A binder to this largely helical site on uteroglobin has to accommodate two kinds of chemistry at once. Nonpolar valine, isoleucine and methionine side chains lie among lysines, arginine and acidic residues, so covering the nonpolar surface means working close to charges of both signs. The binder is a nanobody, and the target is a uteroglobin from a laurasiatherian mammal. None of these designs has been made or assayed, and all structures and binding effects are computed predictions.

Target sequence: MKPAIAFALVSLALCCSPASAEICSSFLDVVKTLIVGTPSSFETAVDVFSPDADMKVATNGLKKLLDSIPENKKDSIMRLMEKIIKSPQCA

Starting nanobody: DVQLQASGGGSVQAGGSLRLSCVASQNISSDGLIGWYRQVPGSQRERVALIFDGEPYYAGSVEGRFTISRDNAKNSIYLQMNNLKPEDSAVYYCRANDDTDYWGQGTQVTVSS

Structure prediction before any mutation:
């Protein structure tokens, strides 16, 4: 009993490790496709996280709002995101 | 100052291919906004392809037909355009946006049916 519980906890910790580059990369893909991606590429990026139907409706609504922003304002958002990615706080 | 020189435009029939090149006079940060835009007279310039954080992104109208690439050793950005359509006709501009926004002078692409 105790060893099986220990294995389950260790397995869960490894899956939820904040050091996992794949998990951080997948979230970054969602943010990047939200700003500069197509609706289909955004949906694909979000699907990695197995969203339920309500989550899909909400995120598709958010994508429509982002797509209505003028291109010059999207440029400013992209520049800020680039600074965030390069920031020592996130490195 | 960084200068961008775009080339490779021309006239081609629908279904054809062209490869655009953009050479920078100095090294541009690989983490900057680097890409290709196009403009038809009387319309706003639109984003066609972008390299952002090392990953390519495309407008829906060109996805699957166009491929953006970069050669850092040559300070160059390329746009391979396949299966060209008349609606792809435009002046194509390369862009590099680091701390300063740099634009090429453009190269004309004309696709006839």
């Amino acid at each position: 009993m105790k060893p099986a519980i220990a294995f389950a906890l260790v397995s869960l910790a490894l899956c939820c490790s904040p050091a996992s580059a794949e998990i951080c990369s997948s979230f970054l893909d969602v943010v990047k496709t939200l700003i500069v991606g197509t609706p289909s590429s955004f949906e694909t990026a979000v699907d990695v996280f197995s969203p339920d139907a309500d989550m899909k409706v909400a995120t598709n609504g958010l994508k429509k709002l982002l797509d209505s922003i003028p291109e010059n304002k999207k440029d400013s958002i992209m520049r800020l995101m680039e600074k965030i990615i390069k920031s020592p706080q996130c490195a | 100052d960084v200068q961008l020189q775009a080339s490779g435009g021309g006239s081609v029939q629908a279904g054809g291919s062209l490869r655009l090149s953009c050479v920078a006079s100095q090294n541009i940060s690989s983490d900057g906004l680097i890409g290709w835009y196009r403009q038809v007279p009387g319309s706003q310039r639109e984003r066609v392809a972008l390299i952002f954080d090392g990953e390519p992104y495309y407008a829906g109208s060109v996805e699957g037909r166009f491929t953006i690439s970069r050669d850092n050793a040559k300070n160059s950005i390329y746009l391979q355009m396949n299966n060209l359509k008349p609606e792809d006709s435009a002046v194509y501009y390369c862009r590099a946006n680091d701390d300063t926004d740099y634009w090429g002078q453009g190269t004309q692409v004309t696709v006839s049916s």

Numbering runs sequentially along each chain and follows no antibody scheme. Residues belong to the binder unless labelled as the target's.

At the start, L50, F52 and Y57 of CDR2 together cover target K32, V36, M81 and E82, while L33 of CDR1 rests against target M78. Salt bridges join R47 to target E71, D53 to target K32, and R95 to target D75. Each round edits the reference, meaning the best design so far, and is compared with it.

## Round 1: D99G

D99G, in CDR3, makes the predicted interaction stronger and gives a new reference. The aspartate has no persistent target contact, and glycine only grazes target R79. Elsewhere, L33 extends its contacts to target D75 and R79, and D53 gains a backbone hydrogen bond with target E82. The benefit may be indirect, with a more flexible loop letting other residues settle.

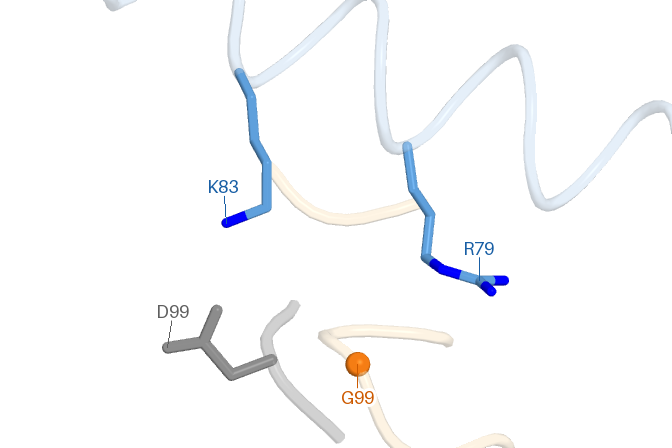
D99G near target R79 and K83, with the old side chain in gray, the new one in orange and target residues in blue. Only one of the repeated predictions is pictured each time, with dashes for its possible hydrogen bonds; a bond that most other predictions lack is treated as absent in the text.

## Round 2: N97Q

For N97Q, the predicted outcome is a loss of affinity, and the edit is dropped. This CDR3 asparagine only brushes target R79, yet with glutamine the binder cannot be placed reliably. The amide is the same but one methylene farther out, which may crowd the site or disturb the loop; the contacts do not settle the cause.

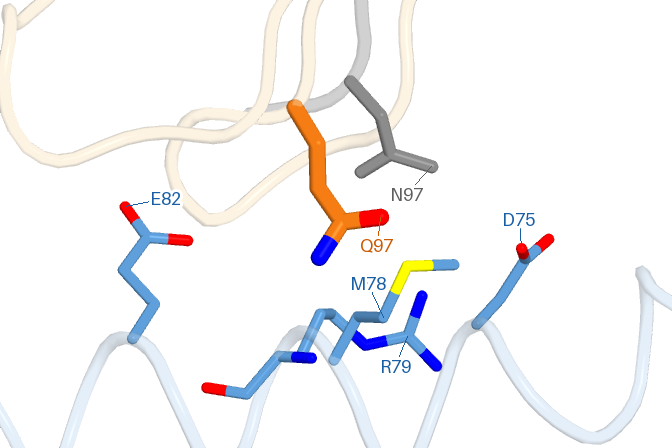
N97Q with target D75, M78, R79 and E82.

## Round 3: D31G

The D31G variant is expected to bind about as well as the reference, which stays. In CDR1, the aspartate lies against target K86, whereas glycine makes only glancing contact with target E82 and K86. The backbone hydrogen bond between D53 and target E82 also goes. Neither interaction appears essential.

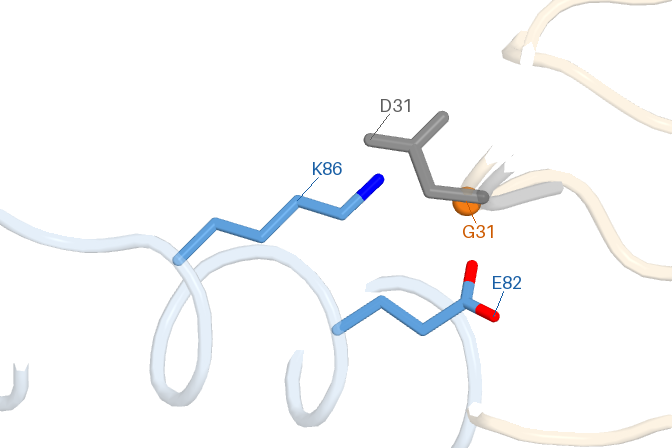
D31G with target E82 and K86.

## Round 4: L33R and Y57F

Together, L33R and Y57F strengthen the predicted interaction, and both are carried forward. Leucine 33 touches target D75, M78 and R79. Arginine keeps the contact with target M78 and forms salt bridges with target D75 and E82, although it sits near the like charge of target R79. Its hydrocarbon stem and charged tip plausibly suit a methionine flanked by acids.

F57 covers target K32 and V36 just as tyrosine does, and D53 loses its backbone hydrogen bond with target E82. The gain cannot be assigned to either edit alone.

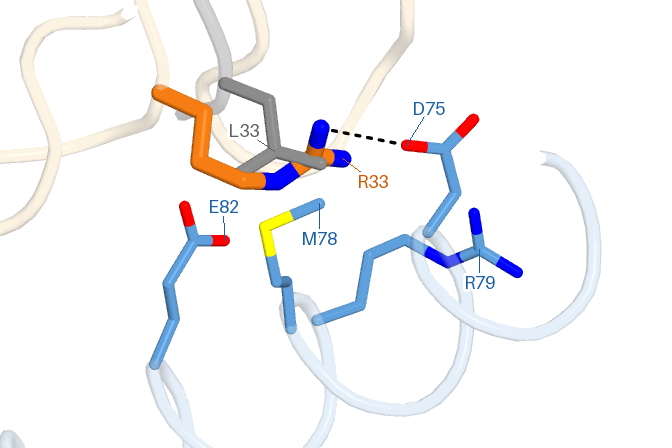
L33R with target D75, M78, R79 and E82.

## Round 5: F52W

The predicted result of F52W is a gain of affinity, and the variant becomes the reference. Phenylalanine contacts target K32, M81 and E82. Tryptophan retains target K32 and M81, reaches target I35, V36 and M78, and hydrogen-bonds to target E82, while R33 gives up its packing against that glutamate. The indole seems well matched to this spot, offering a broad face to the nonpolar residues and an NH donor to the adjacent acid.

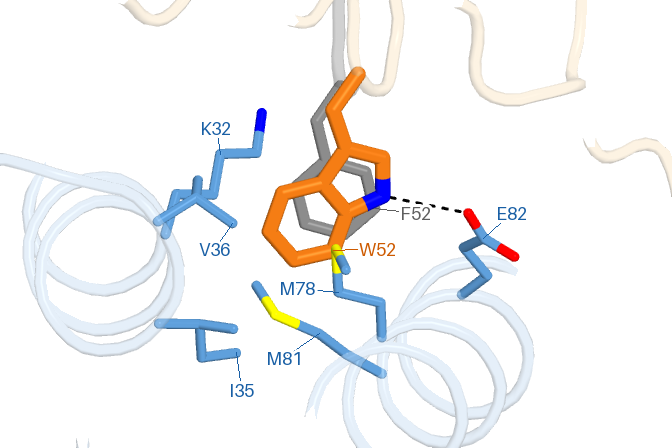
F52W with target K32, I35, V36, M78, M81 and E82.

## Round 6: I34L

The I34L variant is predicted to bind about equally well and is not adopted. Neither side chain at this CDR1 position maintains contact with the target, so exchanging the isomers has little evident bearing on the interface.

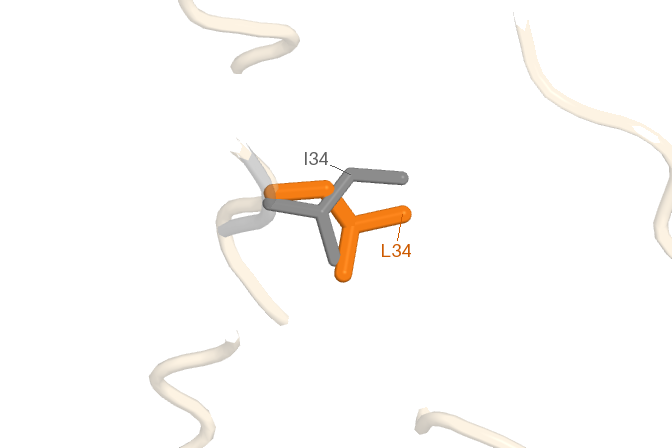
I34L, with no target residue near enough to be drawn.

## Round 7: D31N and F57L

Relative to the reference, D31N with F57L makes the predicted interaction much weaker, and both are discarded. Asparagine loses the salt bridge that D31 now forms with target K86. Leucine 57 keeps target V36 but loses target K32, and L50 also disengages from target V36. R33 picks up a salt bridge with target D75 and packing against target E82, without rescuing the design.

Because removing the charge at position 31 is tolerated in round 3, the lost aromatic ring is the likelier cause, though it is not isolated here.

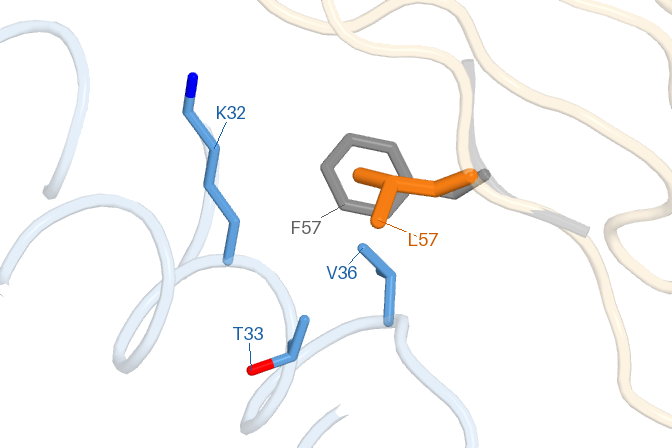
F57L with target K32, T33 and V36.

## Round 8: R33T, E55Y and F57S

For R33T, E55Y and F57S together, the prediction is a large loss of affinity, so the reference stands. In the reference, R33 contacts target M78 and pairs with target E82, E55 of CDR2 pairs with target K32, and F57 covers target K32 and V36. The variant yields no dependable bound arrangement, leaving its contacts unknown. Shortening two large interface side chains while removing two charges could explain this, but their shares cannot be separated.

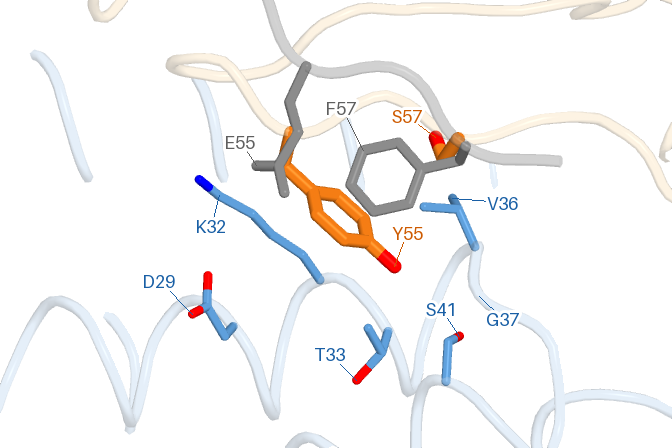
E55Y and F57S with target D29, K32, T33, V36, G37 and S41.

## Round 9: D53E, E55R and R95T

The variant with D53E, E55R and R95T is modelled to bind less well and is set aside. E53 trades the aspartate's salt bridge with target K32 for packing and a backbone hydrogen bond there; it also touches target I85 and lies near the like-charged target E82. Reversing the charge at position 55 switches its partner from target K32 to target D29.

In CDR3, T95 loses the arginine's salt bridge with target D75. D101 gains one with target R79, but framework Y37 loses its hydrogen bond and packing with target E71. The losses at target D75 and E71 may outweigh the new pairs, although no single edit can be blamed.

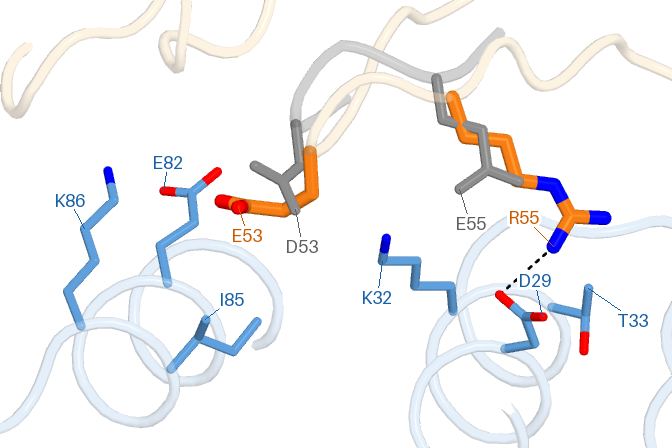
D53E and E55R with target D29, K32, T33, E82, I85 and K86.

## Round 10: F57E

F57E makes the predicted interaction much weaker, leaving the reference in place. Glutamate still touches target V36 and adds a hydrogen bond to target S41, but the ring's contact with target K32 disappears, and no salt bridge replaces it. This single edit suggests that a flat, nonpolar surface against the lysine stem and valine is worth more than a new polar bond.

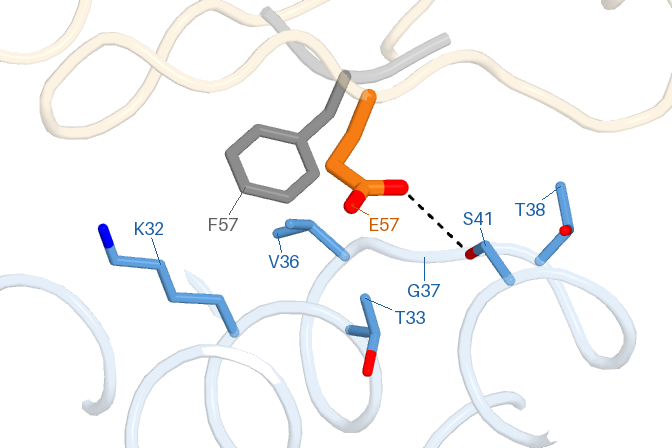
F57E with target K32, T33, V36, G37, T38 and S41.

## Round 11: W52F and F57Y

With W52F and F57Y, the expected outcome is lower affinity, and neither reversion is kept. F52 touches target K32, M78, M81 and E82, but lacks tryptophan's reach to target I35 and V36 and its hydrogen bond to target E82. Y57 retains the contacts with target K32 and V36. Round 5 points to position 52 as a source of the loss, while the effect of the tyrosine hydroxyl remains unresolved.

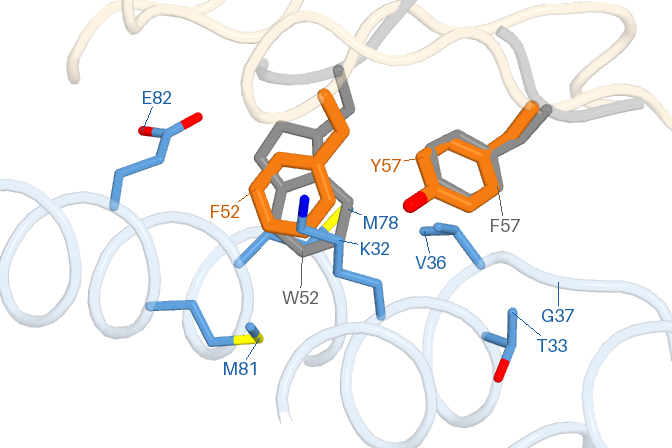
W52F and F57Y with target K32, T33, V36, G37, M78, M81 and E82.

## Round 12: D31I, G32A and E55S

The variant with D31I, G32A and E55S is predicted to bind better and becomes the reference. I31 gives up the salt bridge with target K86 and makes no lasting contact. A32 lightly touches target E82, which glycine does not. S55 only skims target K32, losing the glutamate's salt bridge there but also its unfavorable proximity to target D29. D53 loses its salt bridge with target K32 as well.

The contacts do not readily explain the gain. Relief of repulsion or a stiffer CDR1 might contribute, and these salt bridges appear dispensable.

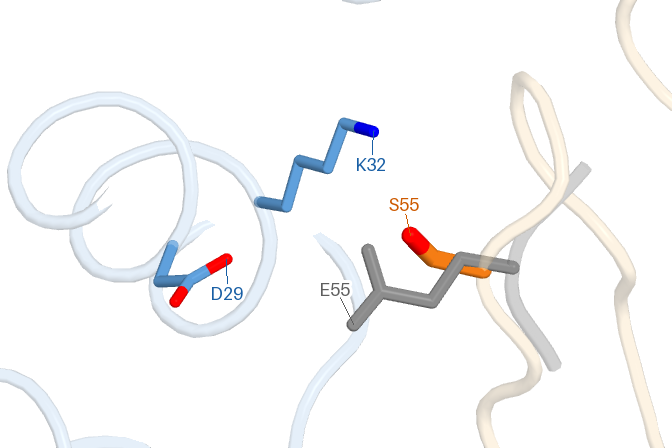
E55S with target D29 and K32.

## Round 13: I34L

Applied to the updated reference, I34L makes the predicted interaction neither stronger nor weaker and is not retained. Both residues again stay clear of the target, despite the nearby changes in CDR1.

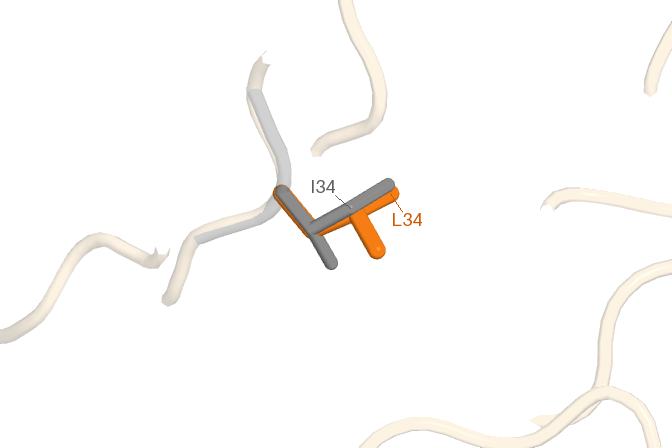
I34L, with no target residue within drawing range.

## Round 14: D53E and G99D

For D53E with G99D, the prediction is essentially no change in affinity, so the reference remains. E53 adds a backbone hydrogen bond with target K32 but, like aspartate, sits near the negative target E82. D99 forms a salt bridge with target R79, which glycine only grazes. That pairing may merely offset the cost of desolvation or lost loop flexibility, or the two edits may cancel.

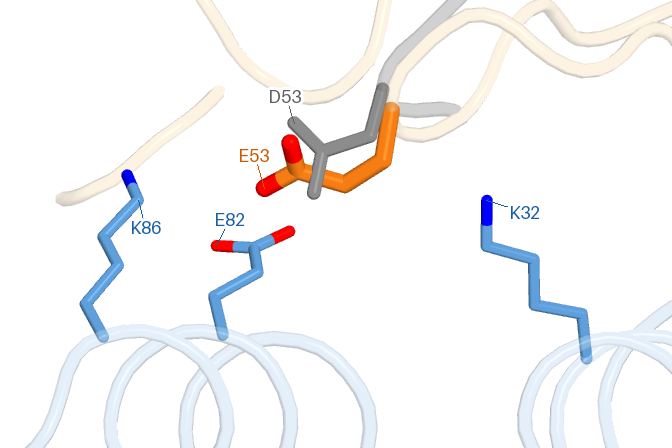
D53E with target K32, E82 and K86.

## Round 15: F57E

The F57E variant of the current reference is expected to bind far less well and is discarded. The ring here covers target K32, T33 and V36, of which glutamate keeps only the valine, again hydrogen-bonding to target S41. Neither a salt bridge from R33 to target D75 nor added packing of W52 against target E82 compensates. The preference for the ring thus holds in both backgrounds.

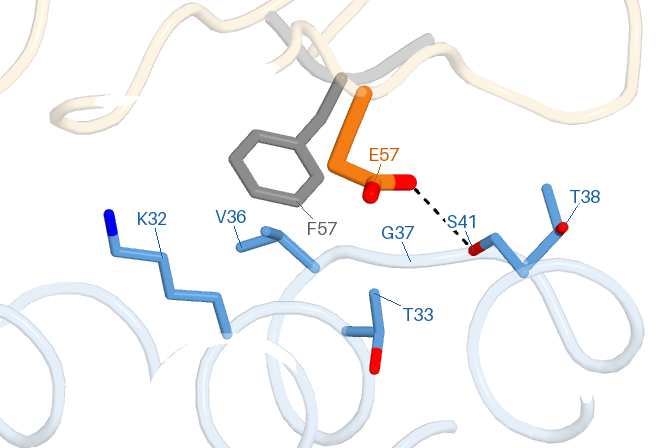
F57E with target K32, T33, V36, G37, T38 and S41.

## Round 16: T100G

T100G leaves the predicted interaction about as strong as before and is not carried forward. Neither threonine nor glycine holds a contact with the target at this CDR3 position, so the side chain seems to contribute little.

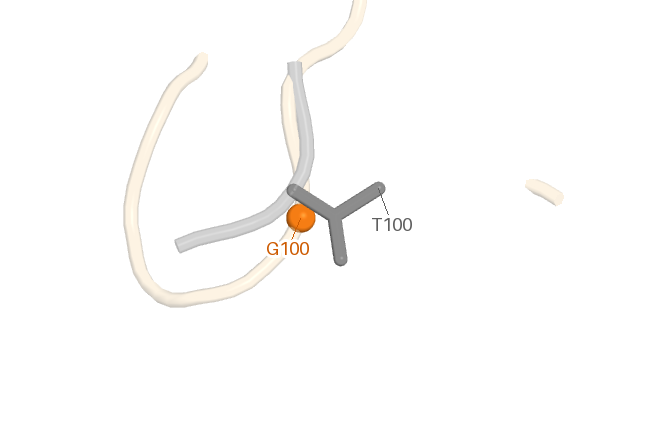
T100G, with no target residue close enough to appear.

## Round 17: R33K, S55E and G99S

The predicted outcome of R33K, S55E and G99S is reduced affinity, and the reference is unchanged. K33 retains target M78 but loses arginine's salt bridge with target E82. E55 restores both the pairing with target K32 and the proximity to target D29, and S99 loses glycine's faint contact with target R79. Lysine may lack the reach and geometry of the guanidinium group, but either companion edit could also contribute.

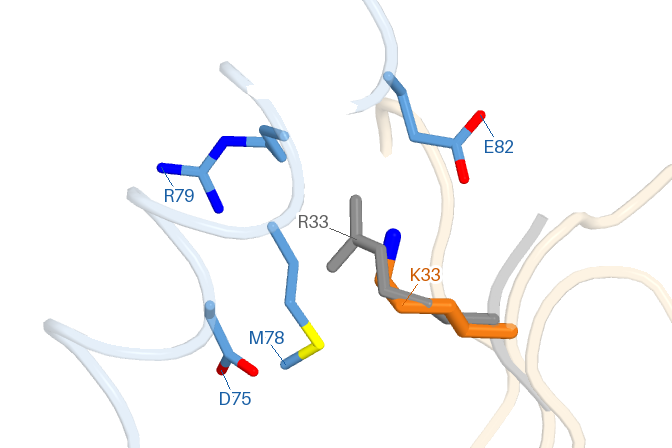
R33K with target D75, M78, R79 and E82.

## What the predictions favor

The best design is the reference from round 12, which carries D31I, G32A, L33R, F52W, E55S, Y57F and D99G. It is predicted to bind far better than the starting nanobody, with a confidently modelled interface.

Final nanobody: DVQLQASGGGSVQAGGSLRLSCVASQNISSIARIGWYRQVPGSQRERVALIWDGSPFYAGSVEGRFTISRDNAKNSIYLQMNNLKPEDSAVYYCRANDGTDYWGQGTQVTVSS

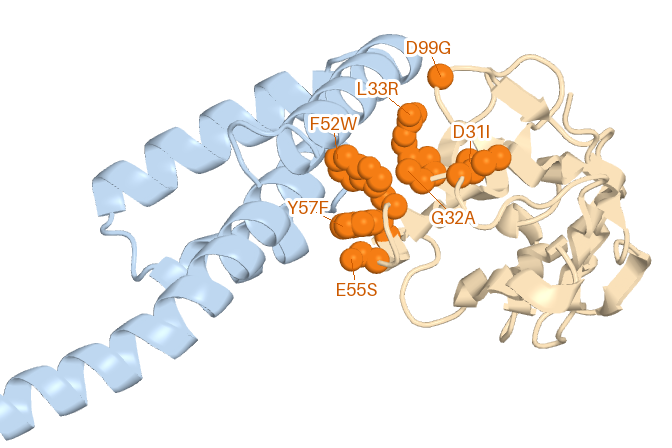
The whole final complex, with the target in pale blue, the binder in pale orange and side chains that differ from the start as orange spheres.

The predictions favor an aromatic center in CDR2. Tryptophan at 52 spans target K32, I35, V36, M78 and M81 while hydrogen-bonding to target E82. Phenylalanine at 57 covers target K32, T33 and V36, supported by L50 on the same valine.

Beside this center, the favored design presents arginines to the target's acids: R33 to target E82 while lying against target M78, R47 to target E71, and R95 to target D75. Y37 adds a hydrogen bond to target E71. The case for R33 and R95 rests on combined edits, and Y37, R47 and L50 are never varied. Glycine at 99 and asparagine at 97 are preferred, whereas positions 34 and 100 tolerate the edits tried.

The predictions argue against replacing the ring at 57 with a nonaromatic side chain, especially an acid, against shrinking W52, and against lengthening N97. They also give little reason to pursue salt bridges with target K32, R79 or K86 for their own sake, since such pairs can be gained without predicted benefit or lost in a design that improves.